# Refining a minibinder against a Weeksellaceae DUF922 protein

The starting design is a 77-residue minibinder that lays a strand along its target, a DUF922 domain-containing protein from Weeksellaceae, and rests a helix against a neighbouring surface. All structures and outcomes here are model predictions, so experiments may show something different.

Target sequence: MRILNFLLIFVSLSCFAQKIEWTEGYKLTPSDFGGKNPNIQTEKAAGSMISLEYRVLSTSIWTGKIKVKIFPTFDRETSWIQQEYISDYLLNHEQKHFDIAKIYADKLQKIVNENIKTTEDFNENFQRLYNDIYDEYYAFQLTYDLETNHGLNIAKQKDYDLKISELLKNCNNK

Starting binder: MEIRERDVRYPRKDPNGNVLIIKGTEYEEFMPDYVPTEEELAEMTPEDREENFRILEEGRRKLRERRERRERGERRE

Modelled complex:
């Protein structure tokens, strides 16, 4: 009896995590694309809903200090993939969208660590710093899709696979 | 004109309760209508050209099959 309650708790925790954070070694799977297919009338293969989030790790009322973690999320509830187009190649292309978000989350994290020490620093500066990085991030994402032709240019996709891998090696995962 | 950028805005609160805006974007992938240029082909190895051709041909076949299903109007309609 009490075992069933614990199983329900674990299931609830899994369902609660409909947005997943980027984790080293985790590769997106078809099950991560749980959204309804909104494109039955279009010729689209997939859509990855990716956000750049933050979390306050700690604050101190005595010193005024704040610690913030910057991280990307992949939205399992909104992201979708046409079942007939599922392939390791398509999944790799979508993985790179998420990897790019991690690269820029880490870039923003460095800027935050350097410029935001107190809650007042956060209140005065965070939105601007966030917007500046988001604009750079979004420009990289658009260029990625433009140059790879949404993954359909294999040579360019391979070039970006290498470039993104190099950039990830330089990330601080904090 | 279709919205090319789909920013989703997420209100959040800073430590003073002021509204912050966090963003998300949906990155969509289109079916193959791409034909490599001569310059792009010249930049590929022969192995990459062959693999690229296979991927494009498979995608075009899948698009044709979807179109044929829609034109038949099977069920759902």
């Amino acid at each position: 009896m009490r075992i069933l309650n614990f199983l329900l708790i674990f299931v609830s925790l899994s369902c609660f995590a409909q947005k997943i954070e980027w984790t080293e070694g985790y590769k997106l799977t078809p099950s991560d694309f749980g959204g309804k297919n909104p494109n039955i009338q279009t010729e689209k293969a997939a859509g990855s809903m990716i956000s750049l989030e933050y979390r306050v790790l700690s604050t101190s009322i005595w010193t005024g200090k704040i610690k913030v973690k910057i991280f990307p999320t992949f939205d399992r509830e909104t992201s979708w993939i046409q079942q007939e187009y599922i392939s390791d190649y398509l999944l790799n292309h979508e993985q790179k969208h998420f990897d790019i978000a991690k690269i820029y989350a880490d870039k923003l994290q460095k800027i935050v660590n350097e410029n935001i020490k107190t809650t007042e620093d956060f209140n005065e500066n965070f939105q601007r710093l966030y917007n500046d990085i988001y604009d750079e991030y979004y420009a990289f994402q658009l260029t990625y899709d433009l140059e790879t032709n949404h993954g359909l240019n294999i040579a360019k996709q391979k070039d970006y696979d290498l470039k993104i891998s190099e950039l990830l090696k330089n990330c601080n995962n904090k | 004109m279709e919205i090319r950028e789909r920013d989703v805005r997420y209100p959040r609160k800073d430590p003073n309760g002021n509204v912050l805006i966090i963003k998300g974007t949906e990155y969509e992938e289109f079916m193959p209508d791409y034909v490599p240029t001569e310059e792009e082909l010249a930049e590929m190895t022969p192995e990459d050209r062959e693999e690229n051709f296979r991927i494009l041909e498979e995608g075009r076949r899948k698009l044709r099959e979807r179109r044929e299903r829609r034109e038949r109007g099977e069920r759902r309609e």

Binder residues 23 to 29 pair through their backbone with target residues 45 to 52. Binder L20 and I22 lie against target aromatic rings, while binder E29 reaches target H93, H97 and H150. The binder's second helix meets target L152, I154, E43 and E84. Each step mutates the reference, meaning the best binder so far.

## Step 1: F30G and E40D

If we introduce F30G and E40D, we see much looser predicted binding. F30 rests against target K44 and H150, whereas binder E40 only grazes target N153. Glycine removes the ring and loosens the backbone, a plausible cost, but the variant has no reliable placement to confirm this.

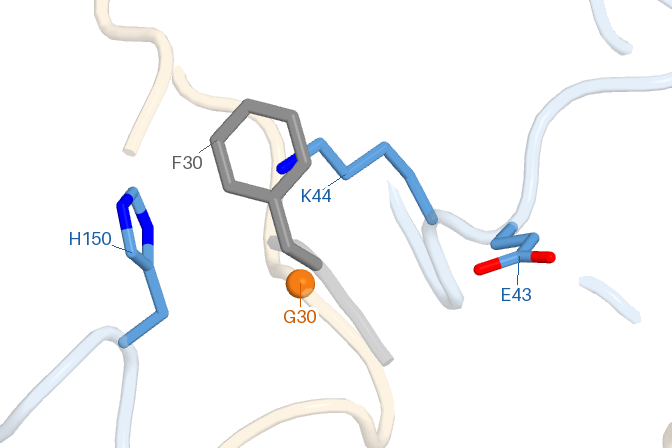
F30G near target E43, K44 and H150, with the old side chain gray, the new one orange and target residues blue. Here and below, any dashes link polar atoms that lie close in one sampled model; the text goes by what most predictions agree on, which may be fewer bonds.

## Step 2: R12Y and I22K

With R12Y and I22K installed, the binder is predicted to be far inferior. R12Y gives up a salt bridge to target E53, and I22K puts a charge where isoleucine meets target Y54 and Y130. Either could hurt, though the new contacts remain uncertain.

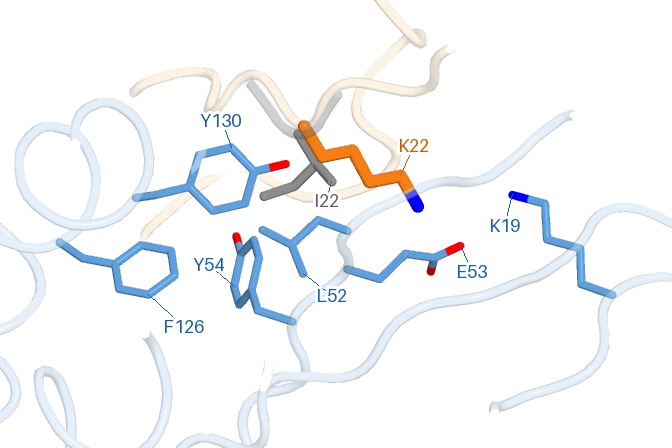
I22K beside target E53, Y54, F126 and Y130.

## Step 3: N16M, I22L, E43I and D48Q

If N16M, I22L, E43I and D48Q are introduced, modelled binding weakens. Glutamine lacks the charge with which binder D48 pairs with target K158, and leucine may fit position 22 less well than strand-favouring isoleucine. Without a dependable model of the complex, neither explanation is established.

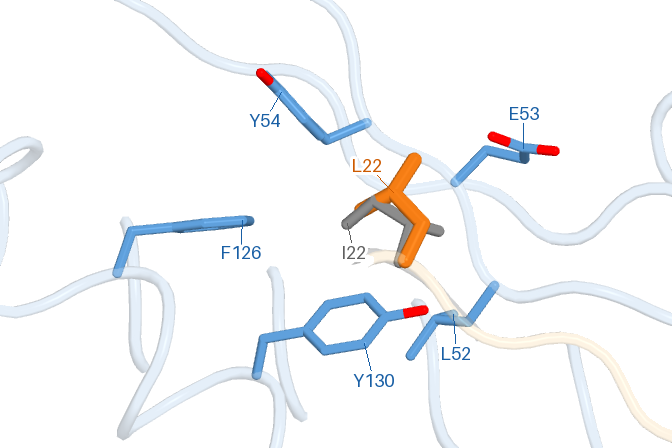
I22L beside target Y54, F126 and Y130.

## Step 4: K23M, F30Q, P32L and E51I

The combination K23M, F30Q, P32L and E51I is a large predicted regression. All the original residues touch the target: K23 at Y130 and Y134, F30 at K44 and H150, P32 at L152, and E51 at I154. The variant cannot be placed reliably, and the cost cannot be divided among the mutations.

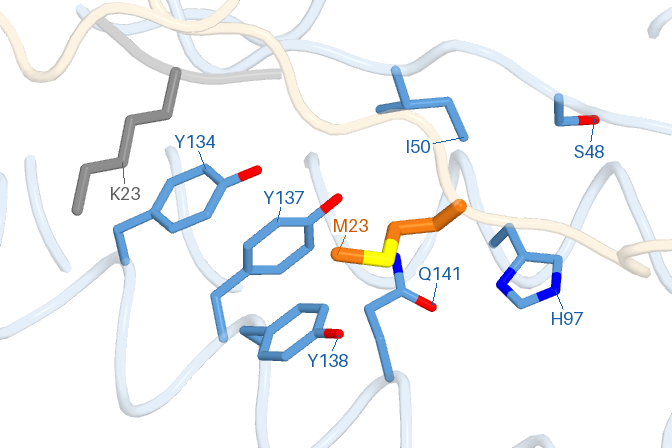
K23M near target I50, Y134 and Y138, with the variant laid onto the earlier design's pose.

## Step 5: D14E and E29Y

As a result of D14E and E29Y, computed affinity probably decreases. E14 adds a hydrogen bond to target Y54. Y29 keeps the backbone pairing and reaches target Y89 and L152, but loses the hydrogen bonds to target H93, H97 and H150. This suggests that the histidines prefer a carboxylate to extra packing.

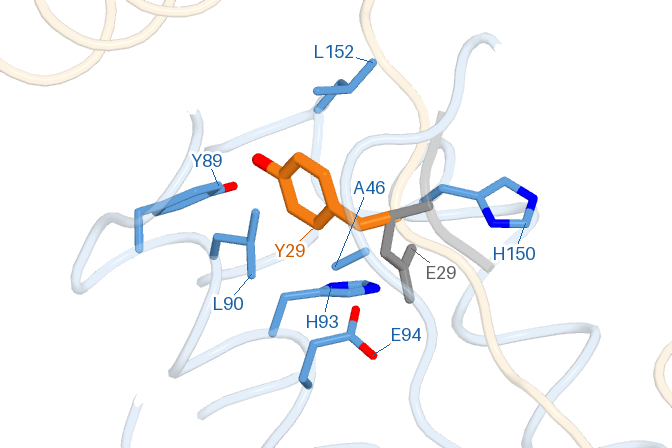
E29Y among target Y89, H93, E94, H150 and L152.

## Step 6: N16E, L20I, Y27F and D48E

If we introduce N16E, L20I, Y27F and D48E, predicted binding stays roughly steady. F27 loses a hydrogen bond to target Y137 but still fits against target I50, H97, Y138 and Q141, so the ring may matter more than the hydroxyl. I20 retains its aromatic neighbours, E48 retains the salt bridge, and E16 hydrogen-bonds to target N123. The reference is unchanged.

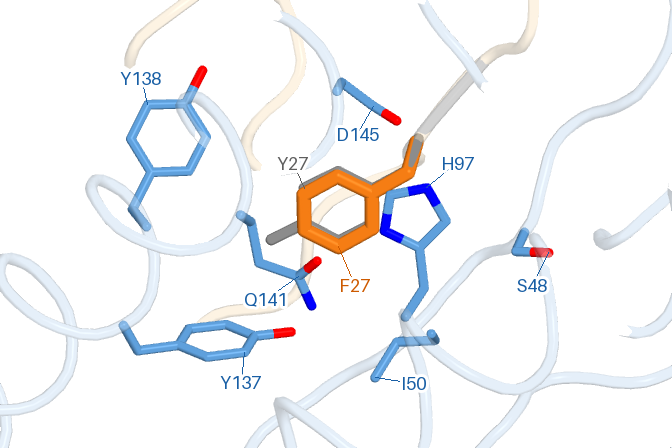
Y27F among target I50, H97, Y137, Y138 and Q141.

## Step 7: E40Y and K62G

With E40Y and K62G installed, the binder proves inferior in the model. Position 40 remains peripheral. K62 lies against target E84 and Y85 and hydrogen-bonds to the E84 backbone, whereas glycine hardly reaches either. Those losses, along with glycine's tendency to destabilize helices, offer a likely explanation.

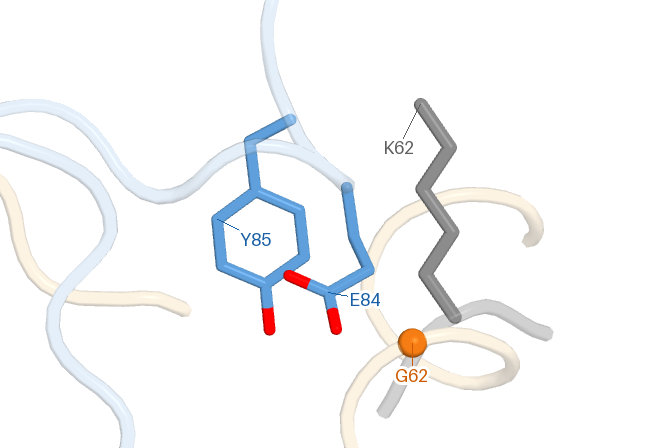
K62G opposite target E84 and Y85.

## Step 8: D14L, I21Q, Y34N and I55M

If D14L, I21Q, Y34N and I55M are introduced, predicted binding weakens sharply. Y34N removes a ring that covers target N149, L152 and N153, while D14L and I55M alter contacts with target F122 and Y89, respectively. No trustworthy arrangement emerges, so the cause stays open.

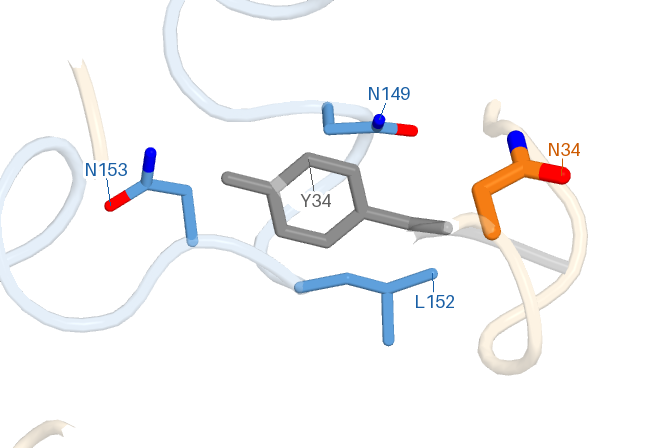
Y34N near target N149, L152 and N153, with the variant laid onto the earlier design's pose.

## Step 9: E5Q and Y10H

The pair E5Q and Y10H brings essentially no predicted change. Both original residues are marginal to the interface. Q5 gains a hydrogen bond to target D145 and H10 gains one to target S51, but such bonds may merely replace bonds to water. Neither mutation is kept.

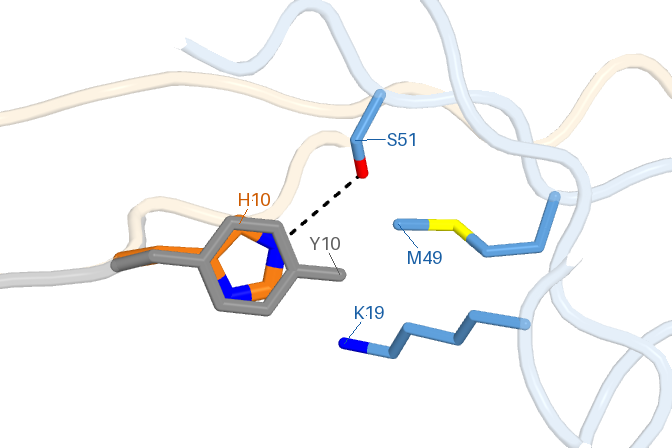
Y10H near target K19, M49 and S51.

## Step 10: E5P and N52Q

As a result of E5P and N52Q, predicted affinity increases greatly. Where E5 only brushes target Y138, proline settles against target Y138 and L142, and its nonpolar ring may also stiffen the loop. Q52 preserves asparagine's hydrogen bonds to the backbone of target L152 and I154. The new packing points toward proline, although neither mutation is tested alone. Both enter the reference.

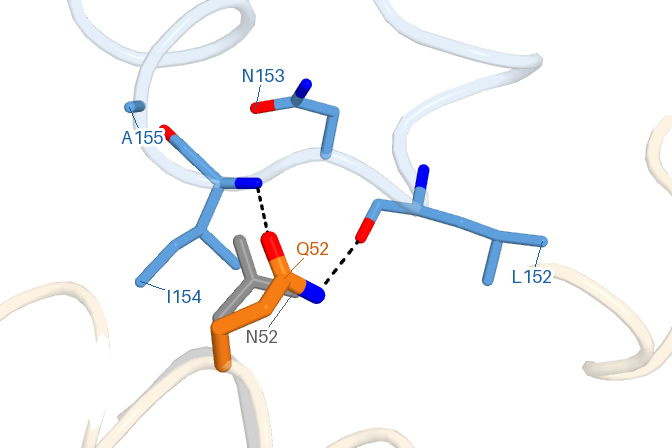
N52Q beside target L152, N153, I154 and A155.

## Step 11: E2F and Q52L

If we introduce E2F and Q52L, we see far looser modelled binding. F2 gains contact with target L142. L52 lies against target L152 and I154 but cannot hydrogen-bond to their backbone, which suggests that this site needs a polar partner.

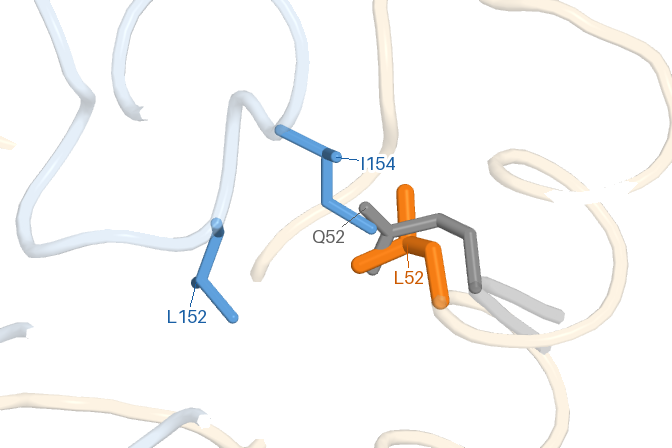
Q52L beside target L152 and I154, with the old binder laid onto the new pose.

## Step 12: E28P and Q52H

With E28P and Q52H installed, the binder is expected to be inferior. P28 forfeits the salt bridge to target K44 and constrains the pairing strand. H52 keeps the bond to target L152 but loses that to I154, again consistent with a preference for an amide here.

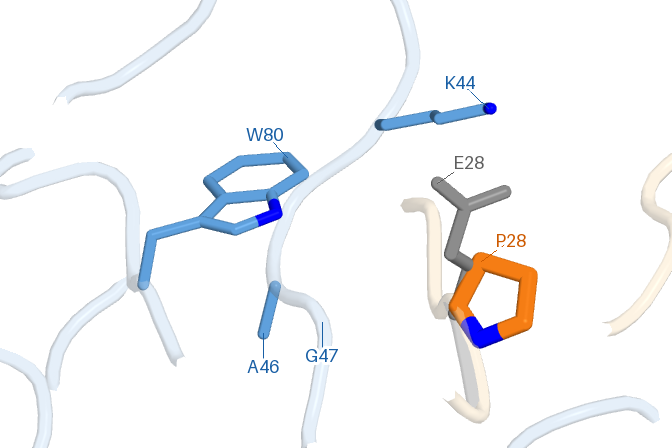
E28P near target K44, A46, G47 and W80.

## Step 13: E28I, E29P, Y34F and R67K

If E28I, E29P, Y34F and R67K are introduced, computed binding becomes much weaker. Proline at 29 lacks both the carboxylate that meets the target histidines and the backbone NH used in strand pairing. It is a natural suspect, but E28I also removes a charge facing target K44, and the variant's position is unresolved.

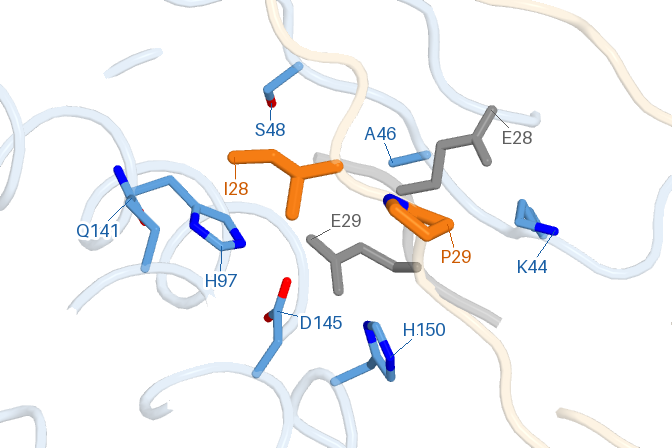
E29P and E28I near target K44, A46, H97 and H150.

## Step 14: I3V and R69H

The pair I3V and R69H leaves predicted binding about level with the reference. Neither isoleucine nor valine at 3 makes lasting target contact in this comparison. H69 loses the salt bridge to target E84, which therefore appears dispensable. Neither mutation is carried forward.

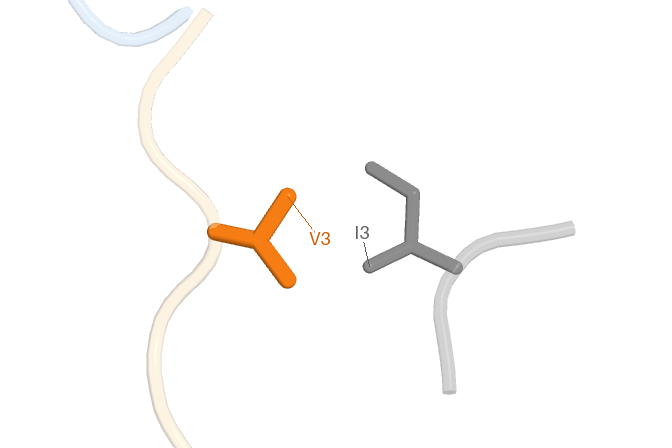
I3V, with the old binder laid onto the new pose and no target residue close enough to draw.

## Step 15: I21T, E29D, M31L and Y34W

As a result of I21T, E29D, M31L and Y34W, predicted affinity increases. The shorter D29 keeps the hydrogen bonds to target H93, H97 and H150. W34 covers the same patch as tyrosine without its hydrogen bond to target N153, and T21 preserves a backbone bond to target Q127. L31 touches less of the target than methionine, and binder E28 exchanges its salt bridge to target K44 for a backbone bond. These contacts do not single out a cause. All four mutations join the reference.

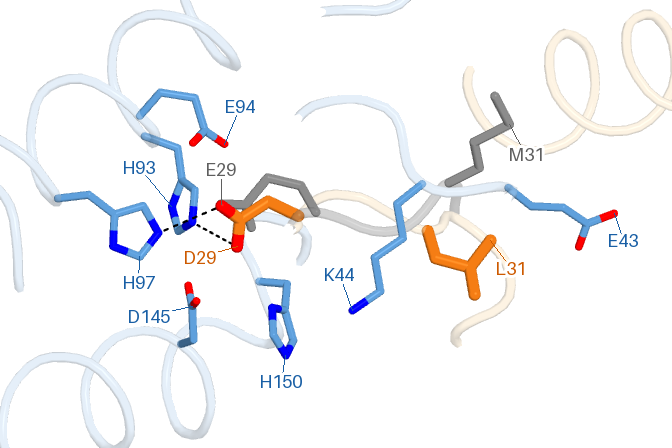
E29D and M31L near target E43, K44, H93, H97 and H150.

## Step 16: I3L, P5K, L63F and R67H

If we introduce I3L, P5K, L63F and R67H, we see much looser predicted binding. In the current reference, I3 touches target L142, P5 touches target Y138, and R67 forms a salt bridge with target E43. Their replacements lose these contacts, plausibly explaining the decline, while F63 keeps those of leucine.

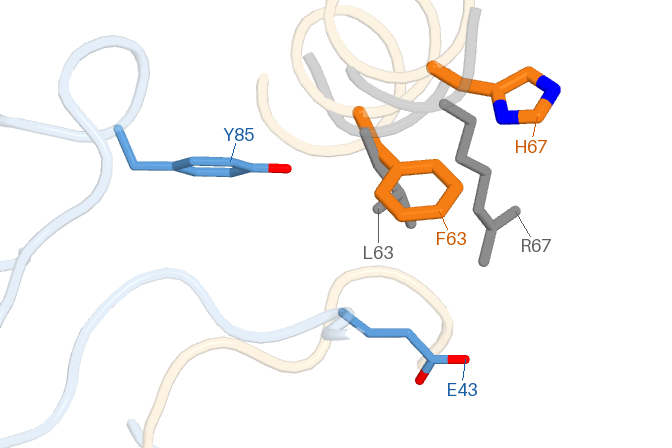
L63F and R67H near target E43 and Y85.

## What the target wants

The best design comes from step 15 and is predicted to bind far better than the start. It carries E5P, I21T, E29D, M31L, Y34W and N52Q.

Final binder: MEIRPRDVRYPRKDPNGNVLTIKGTEYEDFLPDWVPTEEELAEMTPEDREEQFRILEEGRRKLRERRERRERGERRE

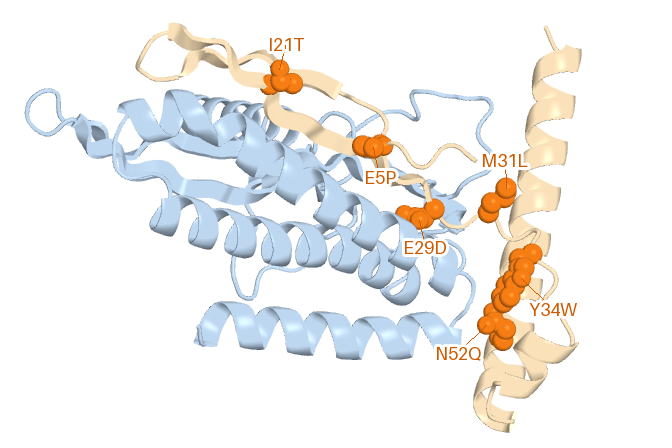
The final complex, with the target pale blue, the binder pale orange and side chains that differ from the start as orange spheres.

The predictions favor an intact pairing strand across binder positions 23 to 29, with an aromatic ring at 27 and a carboxylate at 29 facing the target histidines. Nonpolar side chains at binder 20 and 22 suit target Y54 and its aromatic neighbours, and proline at 5 suits target Y138. Binder F30 ends up nestled against target Y85, Y89, L90 and L152, with a large ring at binder 34 covering target N149, L152 and N153.

On the binder helix, the predictions favor an amide at 52 for the target backbone, an acid at 48 for target K158, lysine at 62 against target E84, and arginine at 67 for target E43. They disfavor variants with proline at 28 or 29, glycine at 30 or 62, lysine at 22, or leucine at 52. Because every step combines mutations, these single-position preferences remain inferences.